# Nanobody mutations against a DAHP synthase ferredoxin-like domain

The target is the DAHP synthase ferredoxin-like domain-containing protein from Flavihumibacter.

Target sequence: MTDYFFYFYAGMETMKFIAVVENKQEIDRIAEALRNMGCTIERILKRTGVISGQSGSRSLRDLAIKGIRSVEPERNVKKL

Starting nanobody, numbered sequentially rather than by an antibody scheme: QVQLVESGGGLVQAGGSLRLSCAASGFTVSDHDMRWYRQAPGKEREWVAAIRSGDGATYYADSVKGRFTISRDNAKNTVYLQMNSLKPEDTAVYYCNVEVKTDEYNNKNYWGQGTQVTVSA

Computed backbone of the complex, before any changes:
Amino acid sequence: MTDYFFYFYAGMETMKFIAVVENKQEIDRIAEALRNMGCTIERILKRTGVISGQSGSRSLRDLAIKGIRSVEPERNVKKL
Amino acid sequence: QVQLVESGGGLVQAGGSLRLSCAASGFTVSDHDMRWYRQAPGKEREWVAAIRSGDGATYYADSVKGRFTISRDNAKNTVYLQMNSLKPEDTAVYYCNVEVKTDEYNNKNYWGQGTQVTVSA
């Protein structure tokens, strides 16, 4: 059960990221561009220009597209 | 509870057609953007197609434009992917996806179990 469930989810979500957009007025368009690259979006903070989600199989370098100021791994994963 | 169940995959010869279905429960498909993704062994997950909430505008990855059509049947709460002119490189597990806003800032992504499409030469 647990191993089967893990394999299923592991194929979909591989690396958490935090992206800061250059222009926060474009944040919805940038989030959609990331979805079209295969990312899943988990949080959109319009006031600060921050998008977070998971990259799937893509490297974080690939996510540094036009309109994104920076992409960082989300390293502070709490164990629970 | 939100659930997505894909079906309609199988083995088909190159040049053939398949129609995938994504039966949704726990939400109304026309209220959310719905997407198809695919992943072949050893390759990155790839977005394939999307249908917008409300007006139903459709969008496609360049690799499938003109061959694949996403649609929905609101009465059946089901999203479809019509795949024509299939090629061996279309071989993959196909996943249906919905992103549901859980509060002002947060979204949750739901996926089905996937349906295998295998295109033989």
């Amino acid at each position: 059960m647990t191993d089967y469930f893990f394999y299923f989810y592991a194929g979909m979500e591989t690396m958490k990221f935090i992206a800061v957009v250059e222009n926060k007025q474009e944040i919805d368009r940038i989030a959609e561009a990331l979805r079209n690259m295969g990312c899943t979006i988990e949080r959109i903070l319009k006031r600060t220009g921050v998008i977070s989600g998971q990259s799937g199989s893509r490297s974080l370098r690939d996510l540094a597209i036009k309109g994104i100021r920076s992409v960082e791994p989300e390293r502070n994963v709490k164990k629970l | 509870q939100v659930q997505l169940v894909e079906s309609g995959g199988g083995l088909v010869q190159a040049g053939g057609s398949l129609r995938l279905s994504c039966a949704a429960s726990g939400f109304t498909v026309s209220d959310h953007d719905m997407r198809w993704y695919r992943q072949a062994p050893g390759k990155e997950r790839e977005w394939v197609a999307a249908i917008r909430s409300g007006d139903g505008a459709t969008y496609y990855a360049d690799s499938v434009k003109g061959r694949f059509t996403i649609s929905r049947d609101n009465a059946k709460n089901t999203v479809y992917l019509q795949m024509n002119s299939l090629k061996p490189e279309d071989t993959a597990v196909y996943y249906c996806n919905v992103e549901v806003k859980t509060d002002e800032y947060n979204n949750k992504n739901y996926w089905g179990q996937g349906t295998q499409v295998t295109v033989s030469a």

Every structure and outcome here is a computed prediction, and none is a laboratory measurement.

## Trial 1

Q: The binder's D33, in CDR1, has no lasting target contact, while N109, in CDR3, rests on target T40 and hydrogen-bonds to the I41 backbone. Does D33R/N109H cost us any binding?

A: Yes, predicted binding falls sharply, and the starting design remains the running best. The variant has no reliable placement, so contacts cannot explain the loss.

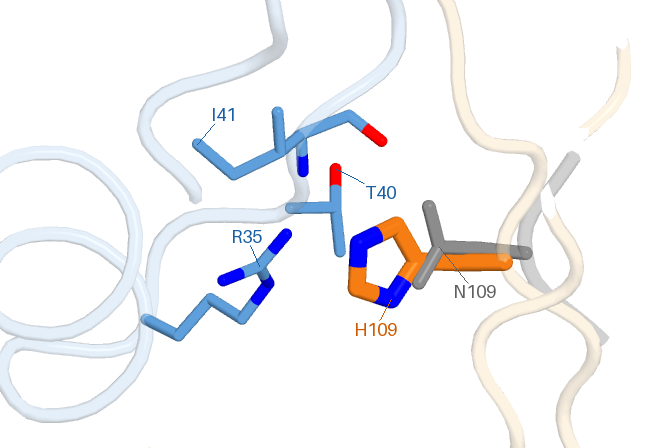
N109H overlaid on the earlier pose near target R35, T40 and I41, with the old side chain gray, the new one orange and target residues blue. Here and below, any dashes link polar atoms that lie close in one sampled model; the description keeps to bonds found in a majority of the models.

## Trial 2

Q: In CDR3, E99 forms a salt bridge with target R35, and N107 lies against target E42, pairing with its backbone. Is E99Y/N107G an improvement or a regression?

A: A large predicted regression, with no dependable pose. Losing the charge pair could hurt, as could glycine loosening the paired backbone.

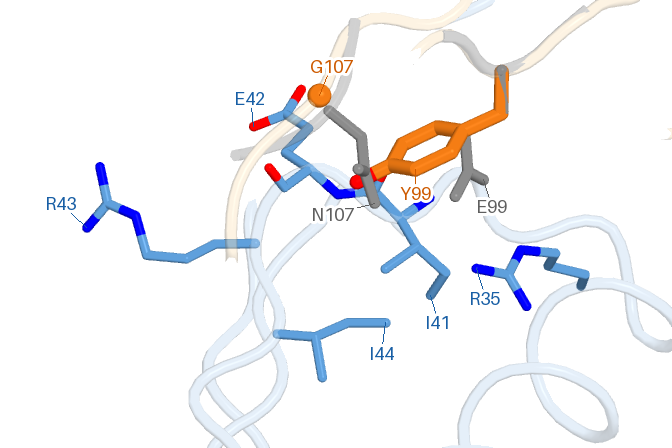
E99Y/N107G overlaid on the earlier pose near target R35, E42 and I44.

## Trial 3

Q: The binder's R35, in CDR1, makes a salt bridge with target E32 but sits near the target's own R35. In CDR3, Y105 pairs with the target's I44 backbone and touches L45. What would you anticipate from R35H/Y105S?

A: A predicted decline, with the pose uncertain. Histidine is mostly uncharged and serine offers target L45 little surface, but neither effect is isolated.

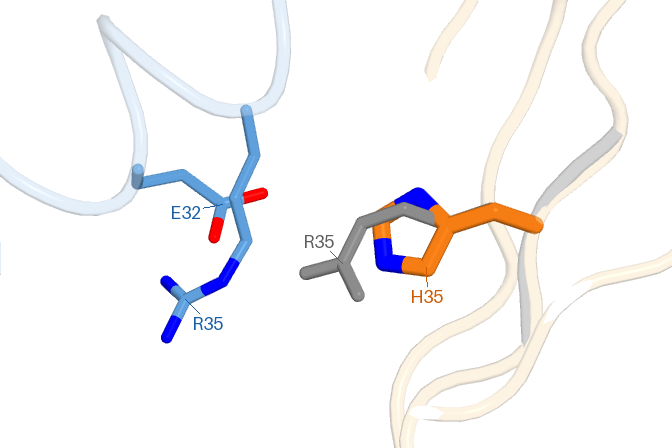
R35H overlaid on the earlier pose beside target E32 and R35.

## Trial 4

Q: Does R35Q/Y105Q, which puts glutamine in place of the residues contacting target E32 and L45, lose affinity?

A: Yes, predicted affinity drops, and no trustworthy pose emerges. Glutamine cannot form a salt bridge, which may matter while binder R35 is the only charged partner of target E32.

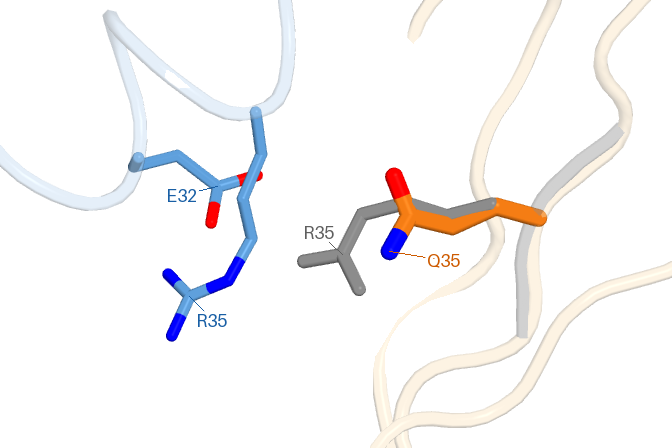
R35Q overlaid on the earlier pose beside target E32 and R35.

## Trial 5

Q: Binder Y105 and N109 hold the target's strand, at I44 and L45 and at T40 and I41 respectively. If we introduce Y105L/N109A, should we expect improvement?

A: No, expect a steep decline. The pose is unresolved, though alanine plausibly leaves too little side chain to cover target T40.

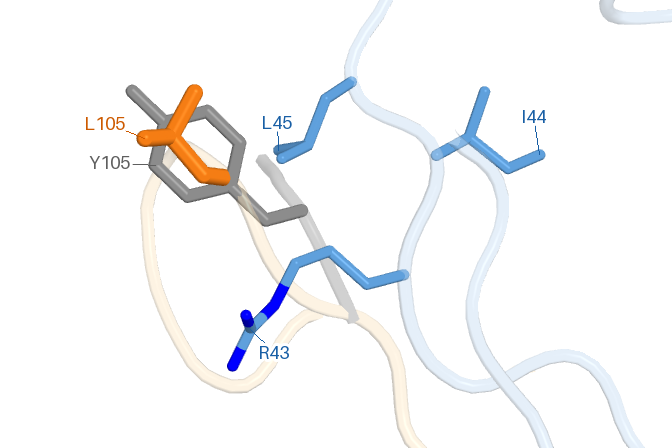
Y105L beside target R43, I44 and L45.

## Trial 6

Q: Does R35A/Y105W, which shortens the partner of target E32 and enlarges the ring against target L45, cost any binding?

A: Yes, modelled binding weakens, with no convincing placement. Every replacement of binder R35 so far fits a need for a positive charge near target E32, but each also changes Y105.

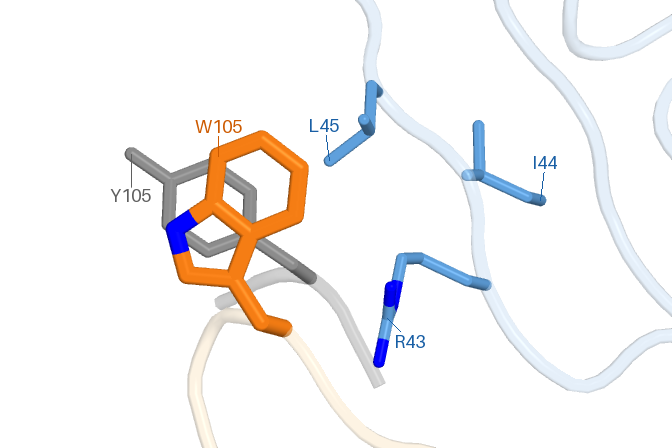
Y105W overlaid on the earlier pose near target R43, I44 and L45.

## Trial 7

Q: In CDR3, E104 has no persistent target contact, while Y105 meets target I44 and L45. Is E104W/Y105K an improvement or a regression?

A: A large predicted regression, without a reliable pose. Removing an acid and adding lysine may be unfavorable near target R43, though that is only an inference.

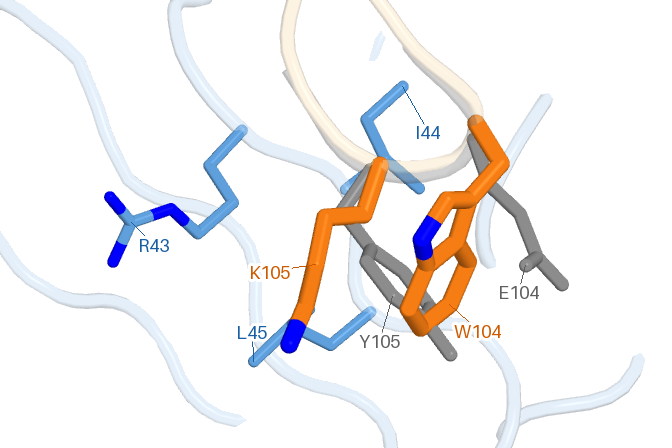
E104W/Y105K overlaid on the earlier pose near target R43, I44 and L45.

## Trial 8

Q: Binder D33 makes no stable contact, and N107 touches only target E42. What would you anticipate from D33R/N107F?

A: A large predicted improvement, and this becomes the running best. F107 keeps the backbone bond to target E42 and spreads across I41 and I44, hydrophobic side chains that suit a phenyl ring. R33 lies against target R35 despite their like charges and takes over the E32 salt bridge from binder R35, which now bonds to the target's C39 backbone.

Both mutations may contribute. D33R fares badly alongside N109H in trial 1, so its effect may depend on its company.

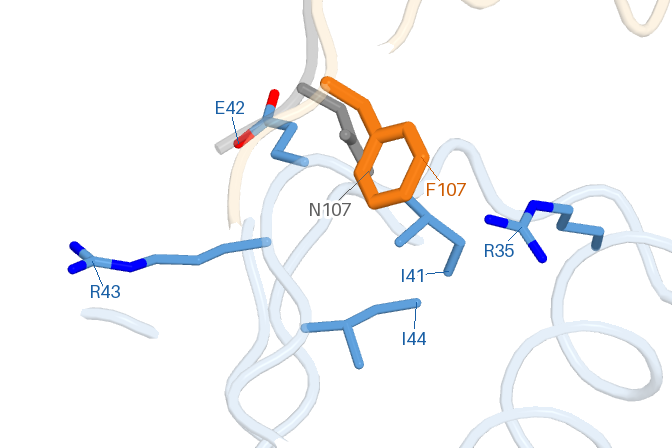
N107F among target R35, I41, E42 and I44.

## Trial 9

Q: In CDR2, R52 only grazes target E32, and Y59 leans on target N36. Does R52E/Y59T lose affinity?

A: No, predicted affinity is about level, and the running best stands. Neither new residue holds a contact, but the pose shifts and binder R35 regains its salt bridge with target E32, perhaps compensating.

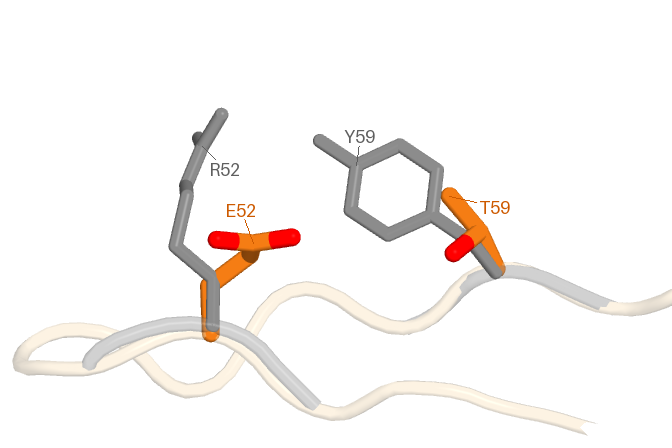
R52E/Y59T with the old binder laid onto the new pose and no target residue near enough to draw.

## Trial 10

Q: Binder R35 now touches target R35 and bonds to the C39 backbone, while Y105 still meets target I44 and L45. Should we expect R35Q/Y105V to improve the binder?

A: No, expect no meaningful change, so it is not carried forward. Q35 loses touch with the target, while R33 adds a hydrogen bond to target N36. V105 keeps the I44 backbone bond and contacts R43 and L45. Position 105 apparently needs no ring, and binder R35 seems dispensable once R33 serves target E32.

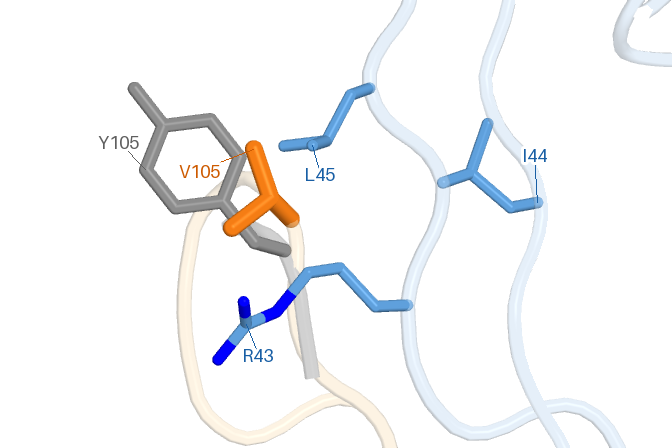
Y105V beside target R43, I44 and L45.

## Trial 11

Q: Binder R52 skims target E32, and F107 covers I41, E42 and I44. Does R52Y/F107Y cost any binding?

A: Yes, the predicted loss is large and the pose becomes uncertain. A hydroxyl may sit poorly among the target's isoleucines, although the new ring at 52 could also be responsible.

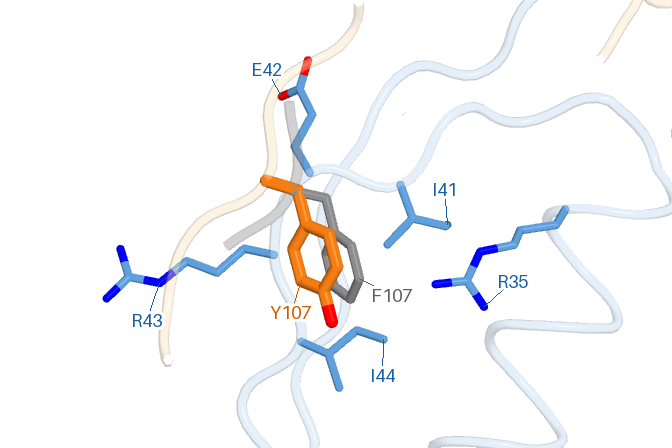
F107Y overlaid on the earlier pose near target I41, E42 and I44.

## Trial 12

Q: Binder F107 spans the target's two isoleucines, and N109 contacts target T40 and I41. Is F107S/N109H an improvement or a regression?

A: A severe predicted regression, with no dependable placement. As in trial 1, H109 appears without F107, and serine is probably too small to replace the ring's hydrophobic contact.

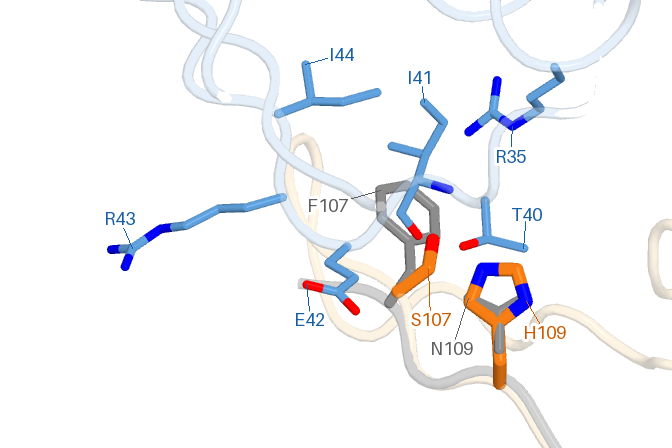
F107S/N109H overlaid on the earlier pose near target T40, I41, E42 and I44.

## Trial 13

Q: Binder R52 brushes target E32, and Y59 rests against target N36. What would you anticipate from R52G/Y59F?

A: Essentially no predicted change, and the running best stays. Neither replacement keeps a contact, and the pose shifts much as in trial 9, suggesting that these two CDR2 side chains are not essential.

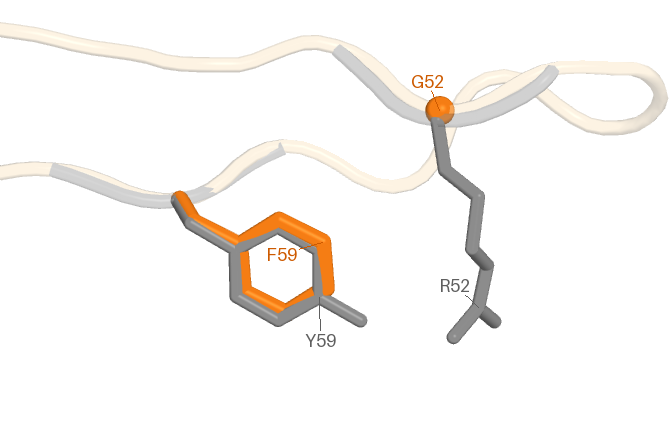
R52G/Y59F with the old binder laid onto the new pose and no target residue near enough to draw.

## Trial 14

Q: Binder R35 contacts target R35 and C39, while N109 sits on target T40 and bonds to I41. Does R35D/N109F lose affinity?

A: Yes, predicted affinity falls heavily, leaving no credible pose. Aspartate might repel target E32, and phenylalanine has no side-chain donor for the I41 backbone.

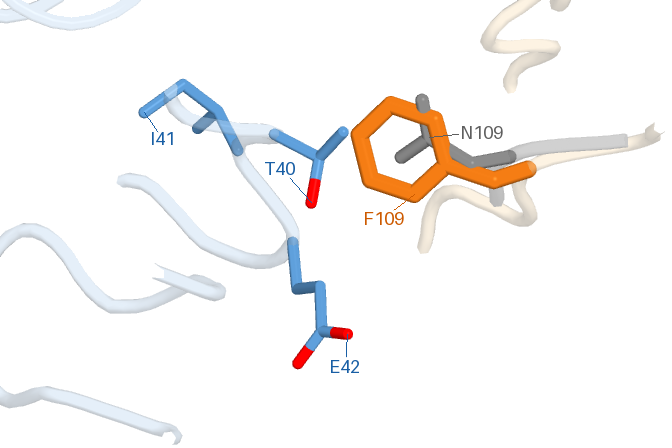
N109F overlaid on the earlier pose near target T40, I41 and E42.

## Trial 15

Q: Binder E99 lies against target R35 in a salt bridge, and Y105 meets target I44 and L45. Should we expect E99W/Y105Q to improve the binder?

A: No, expect a large decline, with the placement unresolved. Both aromatic replacements of E99 accompany heavy losses, hinting that target R35 needs its acidic partner, though neither is tested alone.

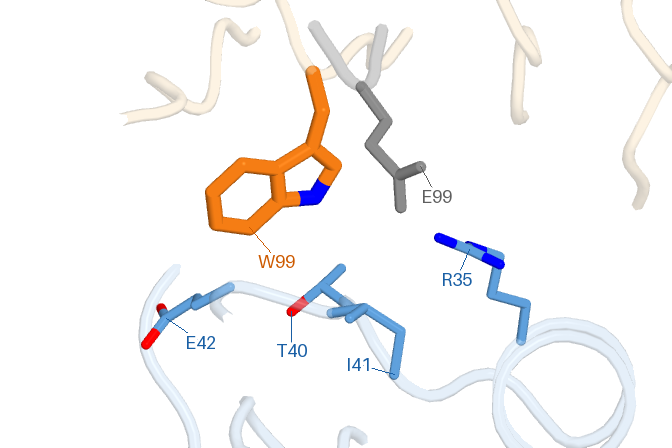
E99W overlaid on the earlier pose near target R35, T40, I41 and E42.

## Trial 16

Q: Binder Y59 touches target N36, and N109 engages target T40 and the I41 backbone. Does Y59N/N109H cost any binding?

A: No, it gains predicted binding and becomes the running best. N59 stays against target N36 and adds a hydrogen bond, a natural match between amides. H109 keeps both of asparagine's contacts, so histidine is tolerated in this background. The new bond may explain the gain, but the mutations are not separated.

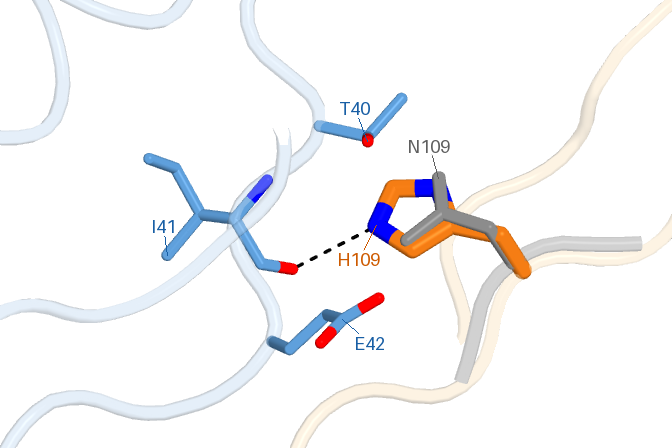
N109H beside target T40, I41 and E42.

## Trial 17

Q: Binder R35 now only bonds to the target's C39 backbone, and Y105 contacts target I44 and L45. Is R35N/Y105E an improvement or a regression?

A: A predicted improvement, carried forward as the running best. N35 makes no lasting contact, but R33 gains hydrogen bonds to target N36 and the R35 backbone. E105 preserves tyrosine's contacts. Less positive charge near target R35 and R43 may help, although E105 shows no salt bridge.

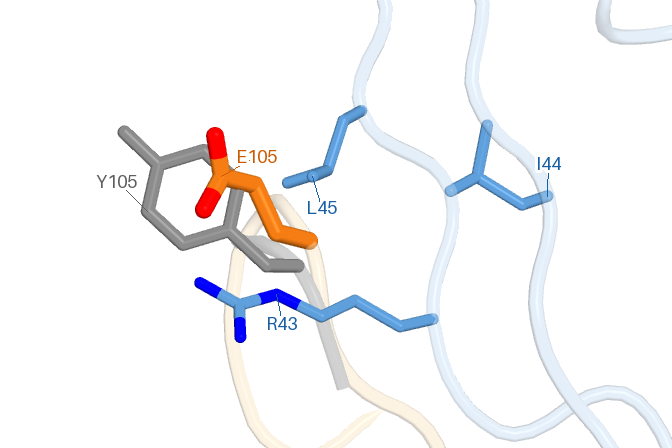
Y105E beside target R43, I44 and L45.

## Trial 18

Q: Binder E105 meets target I44 and L45, while F107 covers I41, E42 and I44. What would you anticipate from E105Y/F107S?

A: A predicted decline, so the running best stands. Y105 makes the same contacts as glutamate. S107 still touches target E42 and pairs with its backbone, but loses both isoleucines. That missing hydrophobic contact is the likeliest cause, though the charge change at 105 may contribute.

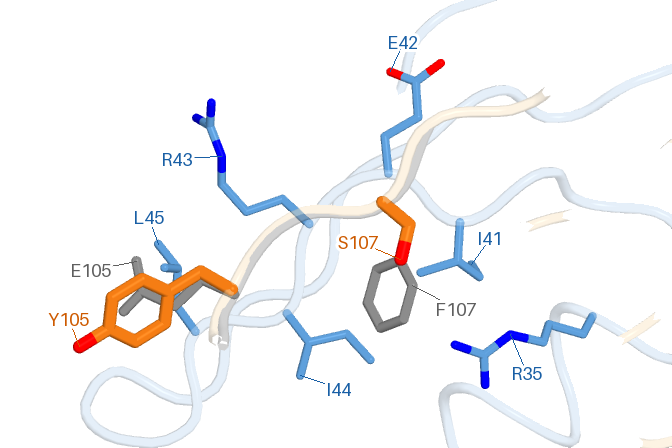
E105Y/F107S along target I41, E42, I44 and L45.

## The final design

The best design comes from trial 17 and carries D33R/R35N/Y59N/Y105E/N107F/N109H. Its interface is confidently modelled, and it is predicted to bind far better than the start.

Final sequence: QVQLVESGGGLVQAGGSLRLSCAASGFTVSDHRMNWYRQAPGKEREWVAAIRSGDGATNYADSVKGRFTISRDNAKNTVYLQMNSLKPEDTAVYYCNVEVKTDEENFKHYWGQGTQVTVSA

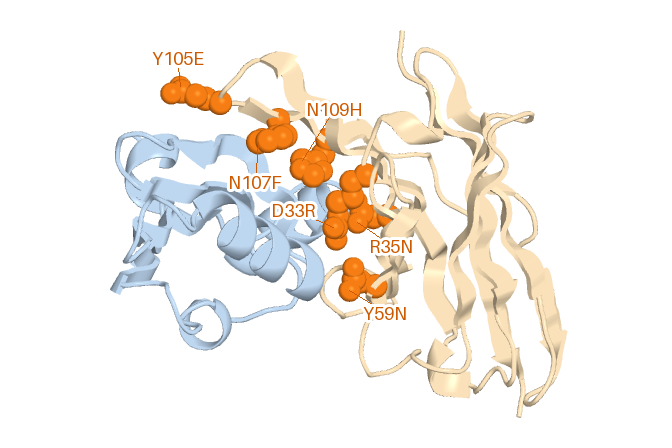
The whole final complex, with the target pale blue, the binder pale orange and side chains that differ from the start as orange spheres.

## What this target wants

The predictions favor a CDR3 running along the target's strand from T40 to L45, with binder positions 105 and 107 pairing with its backbone. Phenylalanine at 107 covers target I41 and I44. Position 109 suits histidine or asparagine, which can both touch target T40 and bond to I41. Position 105 accepts glutamate, tyrosine or valine against target L45.

On the target's helix, they favor complementary charges: binder R33 for target E32, and binder E99 for target R35. With R33 present, binder position 35 can be a neutral amide, and asparagine at 59 suits target N36. Framework residues Y37, R45, W47 and W111, never varied here, complete the contact around target M12, N36, G38 and T40.

Judging from paired mutations only, the predictions disfavor glycine, serine or tyrosine at 107, alanine or phenylalanine at 109, aromatic residues at 99, aspartate at binder position 35, and leaving target E32 without a positive partner.